User: How can a small helical protein cover exposed aromatic rings while also satisfying the charged and polar groups around them? That is the problem at this site on the Rep endonuclease domain of the Mungbean yellow mosaic virus replication-associated protein.

Target: AINAKNYFLTYPRCPLTKEDVLEQLLALSTPVNKKFIRVCRELHEDGEPHLHVLLQFEGKLQTKNERFFDLVSPTRSTHYHPNIQAAKSASDVKSYMDKDGDVLDHGSF

Starting binder: MSPALRRIYELLDPAFFALLPAASGEEDPEEREENGEPLSESERRFKAAMRAIVELMKAVRRAAQ

The two are predicted to dock like this:
């Protein structure tokens, strides 16, 4: 289980748009309010899209459900499971995401 | 991007991700700073290492343009 205010999520081979990802993450019911979300889309060397998310809560969130941040395709036929990490030094993670491609922000860091 | 620069970039990316996981039970240094608390020497070094990797990746990308 992770108990953290800041999460860094990596969705490999995920073709969802940044807007779809943000919308689904905002729709998640969380016991702690979401403060800031940055979604970054990048293409891998082989042309496969990857998505990174920095998700900051107003306080610490404990997660035991490894599927909690899963996303779904528009038809709900495909699920995208992320690698979930606590984002120690979130400002450096945010800076990392700036250099990797286009970003979509929500909220206030 | 030249093959050498691409190889360097590909080495830095996993190094960044190796630093990301906070040890269980340790506070995020940014939370400590928000509370007005001084960072420990270990926290300072960790944060400096993450920043250095990011800045180097930015420099490699700029050199490749």
């Amino acid at each position: 289980a992770i108990n953290a205010k800041n999460y860094f999520l990596t969705y490999p081979r995920c073709p969802l748009t940044k807007e779809d990802v943000l919308e689904q993450l905002l729709a998640l019911s969380t016991p702690v309010n979401k403060k800031f979300i940055r979604v970054c889309r990048e293409l891998h060397e082989d042309g496969e899209p990857h998505l990174h998310v920095l998700l900051q809560f107003e306080g610490k969130l404990q997660t035991k459900n490894e599927r909690f941040f899963d996303l779904v395709s528009p038809t709900r036929s495909t699920h995208y499971h992320p690698n979930i990490q606590a984002a120690k030094s979130a400002s450096d993670v945010k800076s990392y995401m700036d250099k990797d491609g286009d970003v979509l922000d929500h909220g206030s860091f | 991007m030249s093959p050498a620069l691409r190889r360097i970039y590909e080495l830095l990316d996993p190094a960044f991700f190796a630093l990301l996981p906070a040890a269980s039970g340790e506070e995020d240094p940014e939370e400590r700073e928000e509370n007005g608390e001084p960072l420990s020497e270990s926290e300072r070094r960790f944060k400096a290492a993450m920043r250095a990797i990011v800045e180097l990746m930015k420099a490699v990308r700029r050199a490749a343009q």

Model: Burying rings favors nonpolar side chains, but charges stripped of water need partners. Every structure and outcome here is a computed prediction, untested by experiment.

User: Round one edits the binder with F16K, L20I and F46Y. What happens?

Model: In helix 1, F16 touches target V93 and Y96, and L20 meets target F8, Q85 and K88; F46 in helix 3 also touches K88. The design ranks far lower, with no reliable placement. Putting a charge against nonpolar surface is a plausible cause, though no edit is isolated.

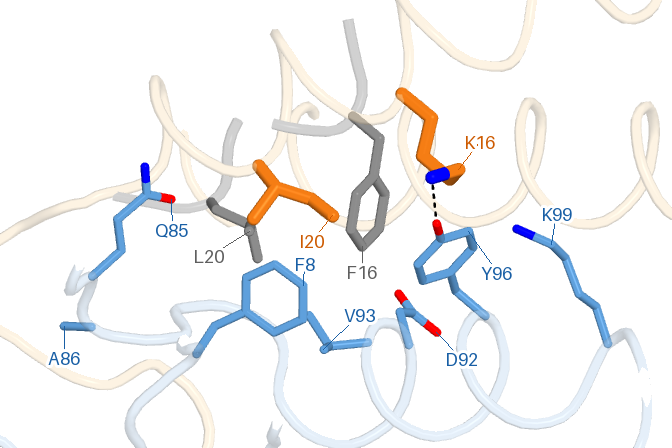
L20I and F16K near target F8, V93 and Y96, with old side chains gray, new ones orange and target residues blue. Throughout, dashed lines are the polar contacts of just the one model drawn; some don't hold up in repeat predictions, and the text doesn't count them.

User: What about F16W and V54Q?

Model: F16 shares target Y96 with helix 3's V54, which also touches target S95. Predicted affinity falls, and the pose is uncertain. Extra bulk or polarity may fit poorly around that ring.

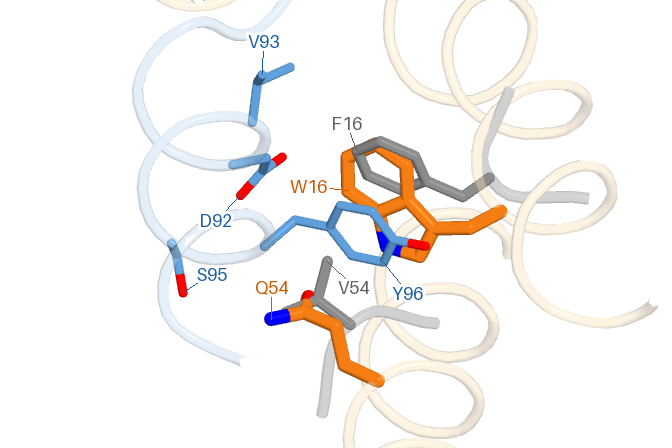
F16W and V54Q near target V93, S95 and Y96.

User: And L20Q with R61W?

Model: L20 lies against target F8 and Q85; R61 in helix 3 hydrogen-bonds to target K99's backbone. The ranking hardly moves. Q20 retains only Q85, while W61 keeps the bond and rests against target K99 and D100, perhaps compensating.

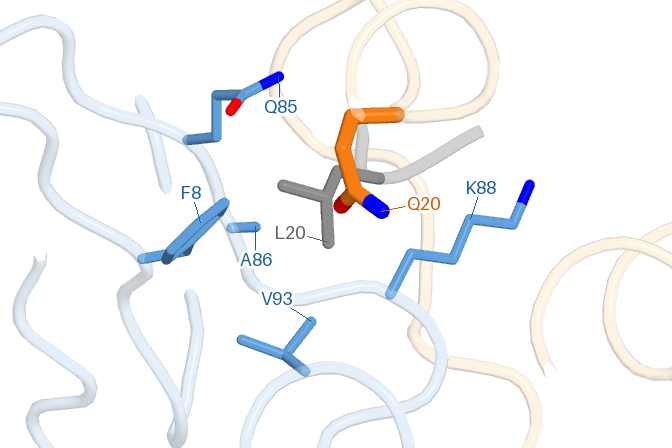
L20Q near target F8 and Q85.

User: A22E and R61E?

Model: A22 in helix 1 touches target K88, and R61 bonds to target K99. Predicted affinity is about level. E22 has no lasting partner and E61 nears the like-charged target D100, but new loop contacts with K88 may offset this.

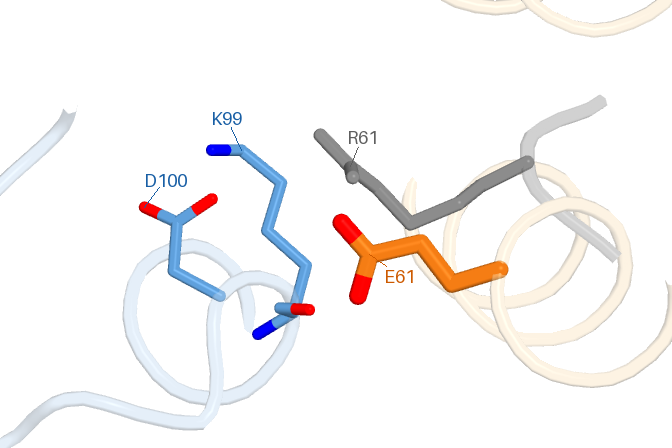
R61E near target K99 and D100.

User: How do Y9D, K47R and K58I fare?

Model: Y9 in helix 1 bonds to target K99 and D100. In helix 3, K47 engages target S89 and D92, and K58 target S95 and K99. The design ranks similarly. R47 preserves lysine's bonds, while D9 disengages and I58 only grazes S95, suggesting the lost bonds are dispensable here.

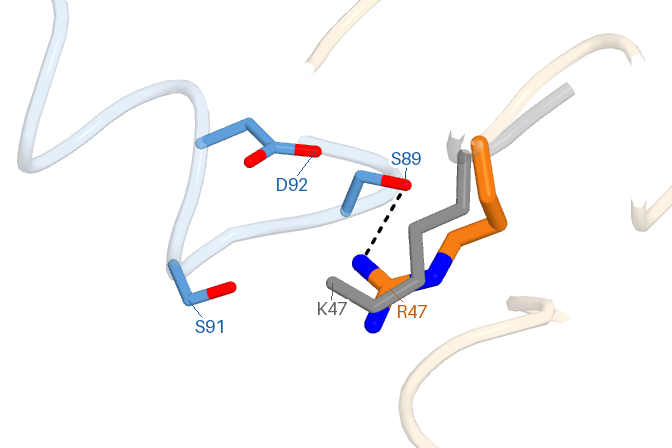
K47R near target S89 and D92.

User: R6H with E10G?

Model: Both sit in helix 1 by target E45, which R6 grazes and E10 faces with a like charge. The modelled interaction is essentially unchanged. H6 contacts E45 and G10 has no steady partner; glycine's cost to a helix may cancel any relief from repulsion.

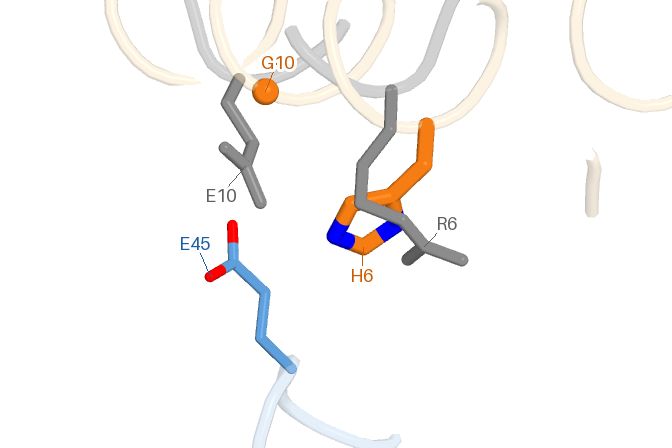
R6H and E10G near target E45.

User: What of P14R, R51D and E55A?

Model: P14 in helix 1 and E55 in helix 3 lack steady contacts, while helix 3's R51 brushes target D92. The rank holds. R14 and A55 remain unengaged, and D51 makes a backbone hydrogen bond with D92, possibly balanced by charge repulsion.

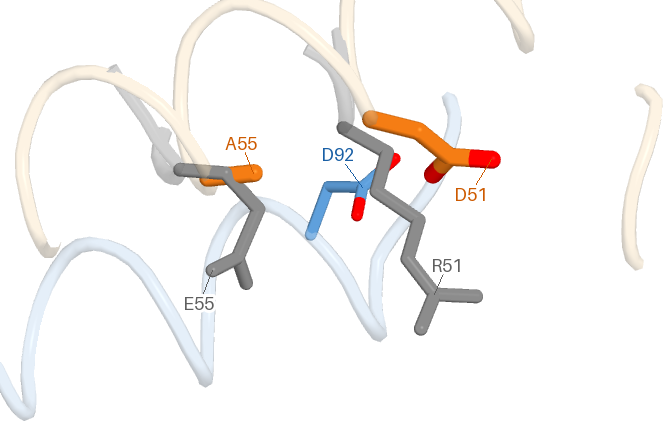
R51D and E55A with target D92.

User: Y9Q and D28Y?

Model: Y9 bonds to target K99 and D100, and loop residue D28 to target N6 and the S89 backbone. The pair is expected to hurt, and no dependable pose emerges. Since an earlier round tolerates losing Y9, suspicion leans toward the bulky ring at 28.

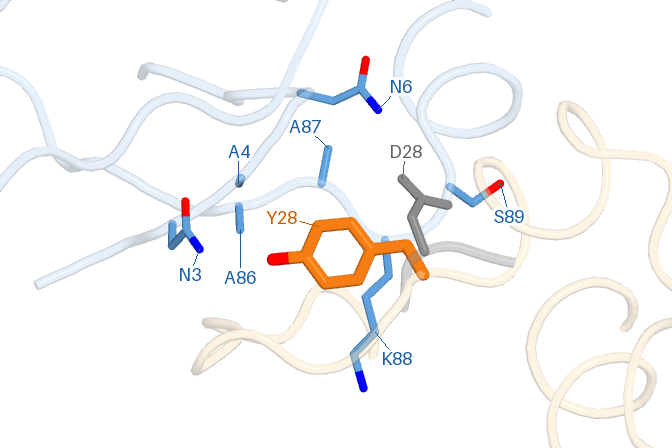
D28Y near target N6, K88 and S89.

User: A23G and K58H?

Model: A23, ending helix 1, has no stable contact; K58 bonds to target S95 and touches target K99. This design ranks higher and becomes the running best. G23 makes a backbone hydrogen bond to target K88, while H58 bonds to both side chain and backbone of S95 and touches target D98 and K99. Either set of new contacts could explain the gain.

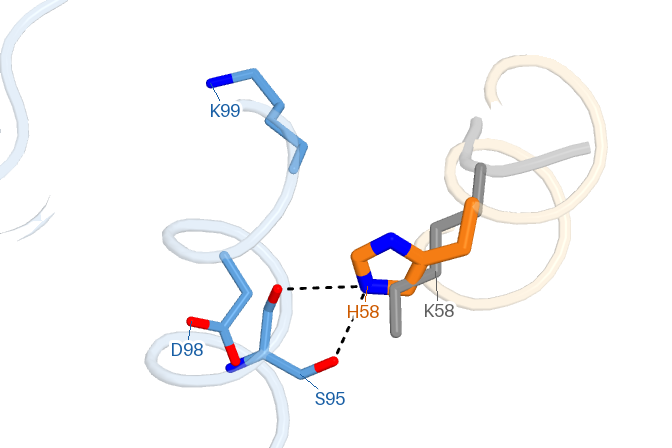
K58H near target S95, D98 and K99.

User: On that design, L20N and V54I?

Model: L20 touches target F8, and V54 target S95 and Y96. Predicted affinity falls sharply, leaving the placement unresolved. Asparagine may be too short and helix-unfriendly where glutamine is tolerated, or isoleucine may crowd the target helix.

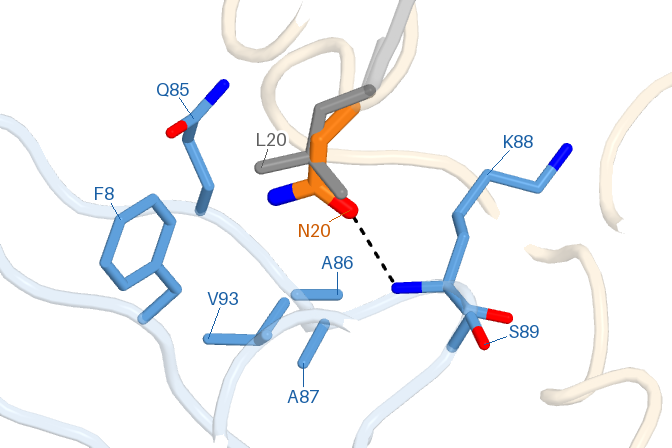
L20N near target F8, Q85 and V93.

User: D28S with M57Y?

Model: D28 now rests against target K88, and helix 3's M57 against target Y96 and K99. The modelled interaction gets much weaker, with no trustworthy pose. A rigid ring may not fit where flexible methionine does, or the loop may need its aspartate.

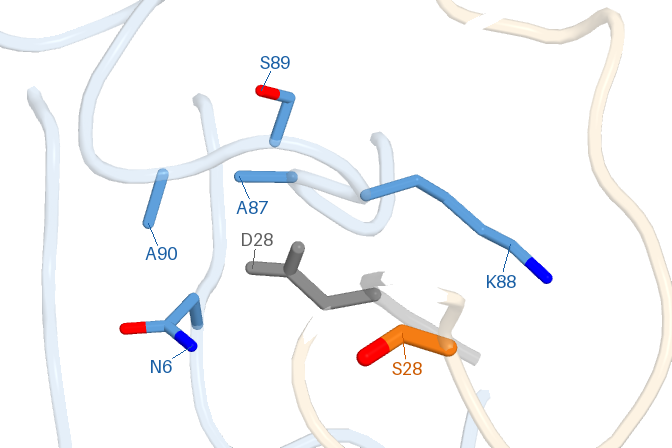
D28S near target N6, K88 and S89.

User: What do R6K and R61Y do?

Model: R6 skims target E45; R61 bonds to target K99's backbone and forms a salt bridge with target D100. The ranking stays about even. K6 gains a salt bridge with E45, while Y61 simply lies against K99 and D100, perhaps trading one ion pair for another.

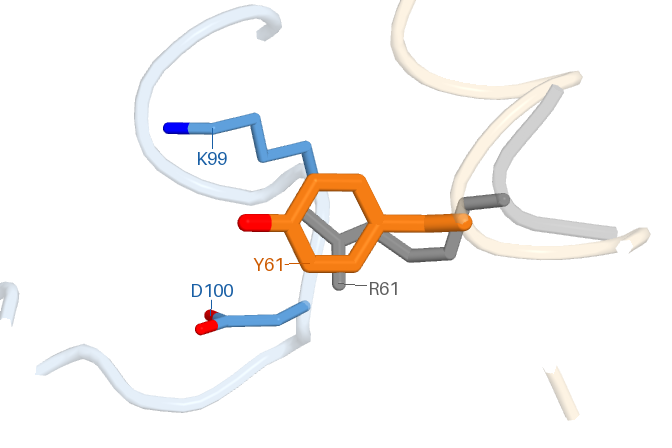
R61Y near target K99 and D100.

User: P14R with S24Q?

Model: P14 has no regular partner, and loop residue S24 grazes target K88. Predicted affinity rises, so both edits join the running best. R14 remains unengaged and Q24 still only grazes K88, so the contacts do not explain the gain.

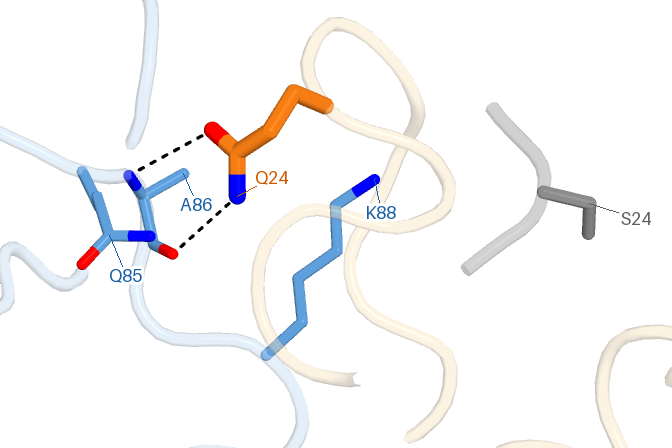
S24Q near target Q85, A86 and K88, with the old binder overlaid on the new pose.

User: E10N, P21S and R32V?

Model: E10 faces the like-charged target E45, P21 in helix 1 brushes target Q85, and R32 in helix 2 has no steady contact. The modelled interaction gets much stronger, and all three are carried forward. N10 contacts E45, S21 hydrogen-bonds to Q85, and binder Q24 settles against target Q85 and A86; V32 stays unengaged. Less repulsion and a new bond are plausible reasons, but their shares cannot be separated.

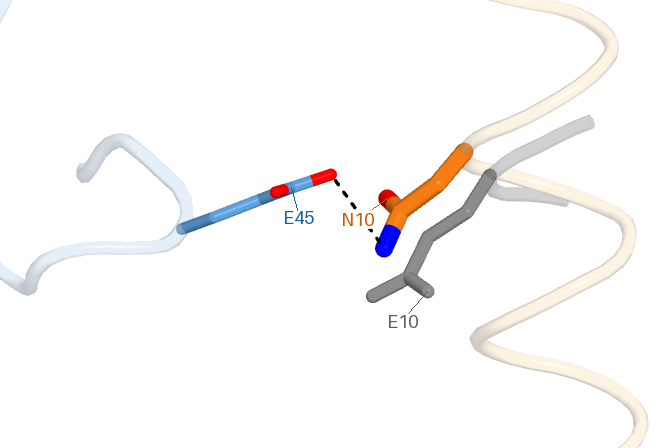
E10N near target E45.

User: Q24N and R51L?

Model: Q24 touches target Q85 and bonds to target A86's backbone, while R51 skims target D92. The design ranks lower than the running best. N24 loses those contacts and only brushes target K88, whereas L51 still skims D92. The shorter amide probably lacks the reach.

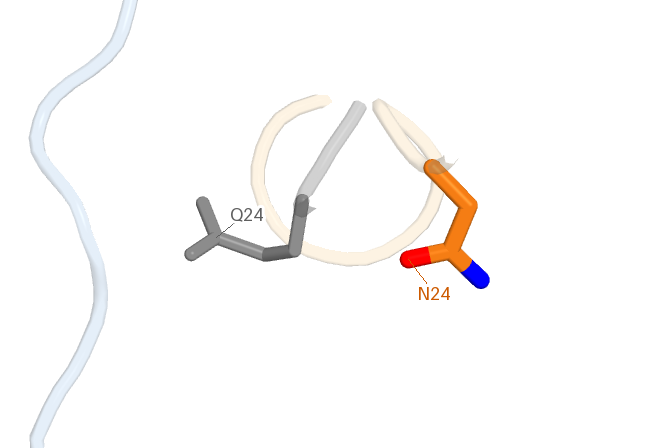
Q24N, with the old binder overlaid on the new pose and no target residue close enough to draw.

User: How about E30R and K47E?

Model: E30 in helix 2 bonds to target S91 and the backbone of target A90 and S91; K47 now only grazes target S89 and D92. Predicted affinity drops. R30 loses that network and merely brushes target K88, while E47 remains marginal. A carboxylate likely suits the exposed amides at the start of this target helix better than arginine does.

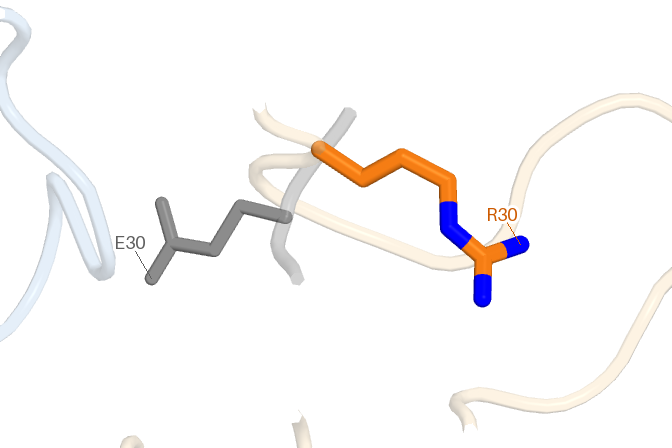
E30R, with the old binder overlaid on the new pose and no target residue within drawing range.

User: E34D and V54T?

Model: E34 in helix 2 forms a salt bridge with target K5, and V54 nestles against target D92, S95 and Y96. Together the edits are expected to hurt badly. D34 loses the bridge and just grazes target S91, while T54 scarcely reaches valine's partners. Earlier rounds lose that bridge without penalty, which points tentatively to threonine's polar hydroxyl.

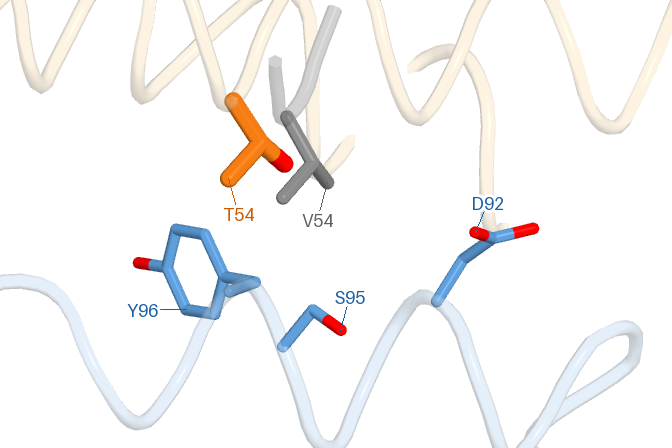
V54T near target D92, S95 and Y96.

User: G25S, R51D and R61V?

Model: Loop residue G25 has no lasting contact, R51 brushes target D92, and R61 pairs with target D100. The rank is little changed, and the running best stands. S25 grazes target K88, D51 brings a like charge near D92, and V61 loses the bridge. New hydrogen bonds elsewhere, including binder Y9 to D100, may compensate.

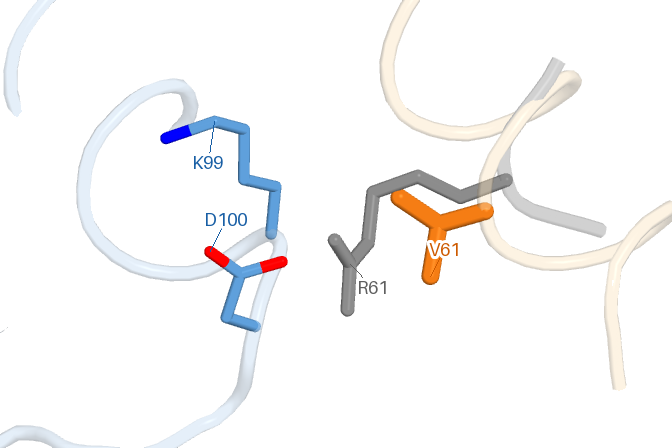
R61V near target K99 and D100.

User: Which design is best overall?

Model: The one carrying E10N, P14R, P21S, A23G, S24Q, R32V and K58H. It ranks far above the start and has a confidently predicted interface.

Final binder: MSPALRRIYNLLDRAFFALLSAGQGEEDPEEVEENGEPLSESERRFKAAMRAIVELMHAVRRAAQ

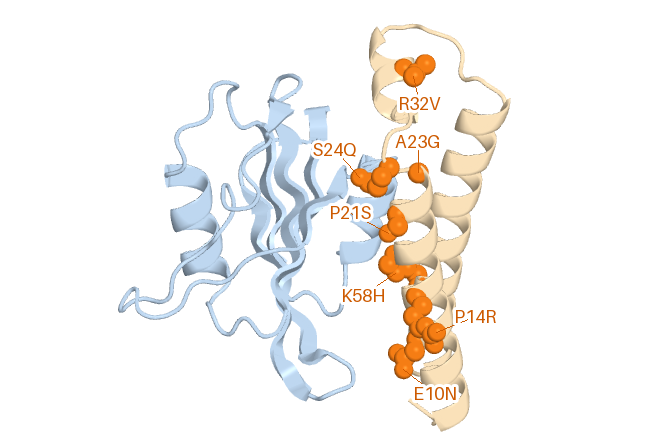
The final complex, with the target pale blue, the binder pale orange and the changed side chains as orange spheres.

User: So what does this target want from a binder?

Model: The predictions favor a nonpolar center, with binder F16, F17 and L20 over target F8, and both phenylalanines, V54 and M57 around target Y96. Compact valine looks best at 54, since every design replacing it ranks lower, though always alongside another edit.

Around that center, they favor well-placed polar groups on the binder: neutral N10 beside target E45, S21 and the long amide of Q24 at target Q85 and A86, G23's backbone at target K88, acidic D28 and E30 along target K88 to S91, and H58 at target S95. Binder positions 6 and 61 accept varied side chains.

With the caution that edits come in groups, the predictions argue against charge or extra bulk at binder position 16, a ring at 57, shortening Q24, replacing D28 or V54, and reversing the charge at 30.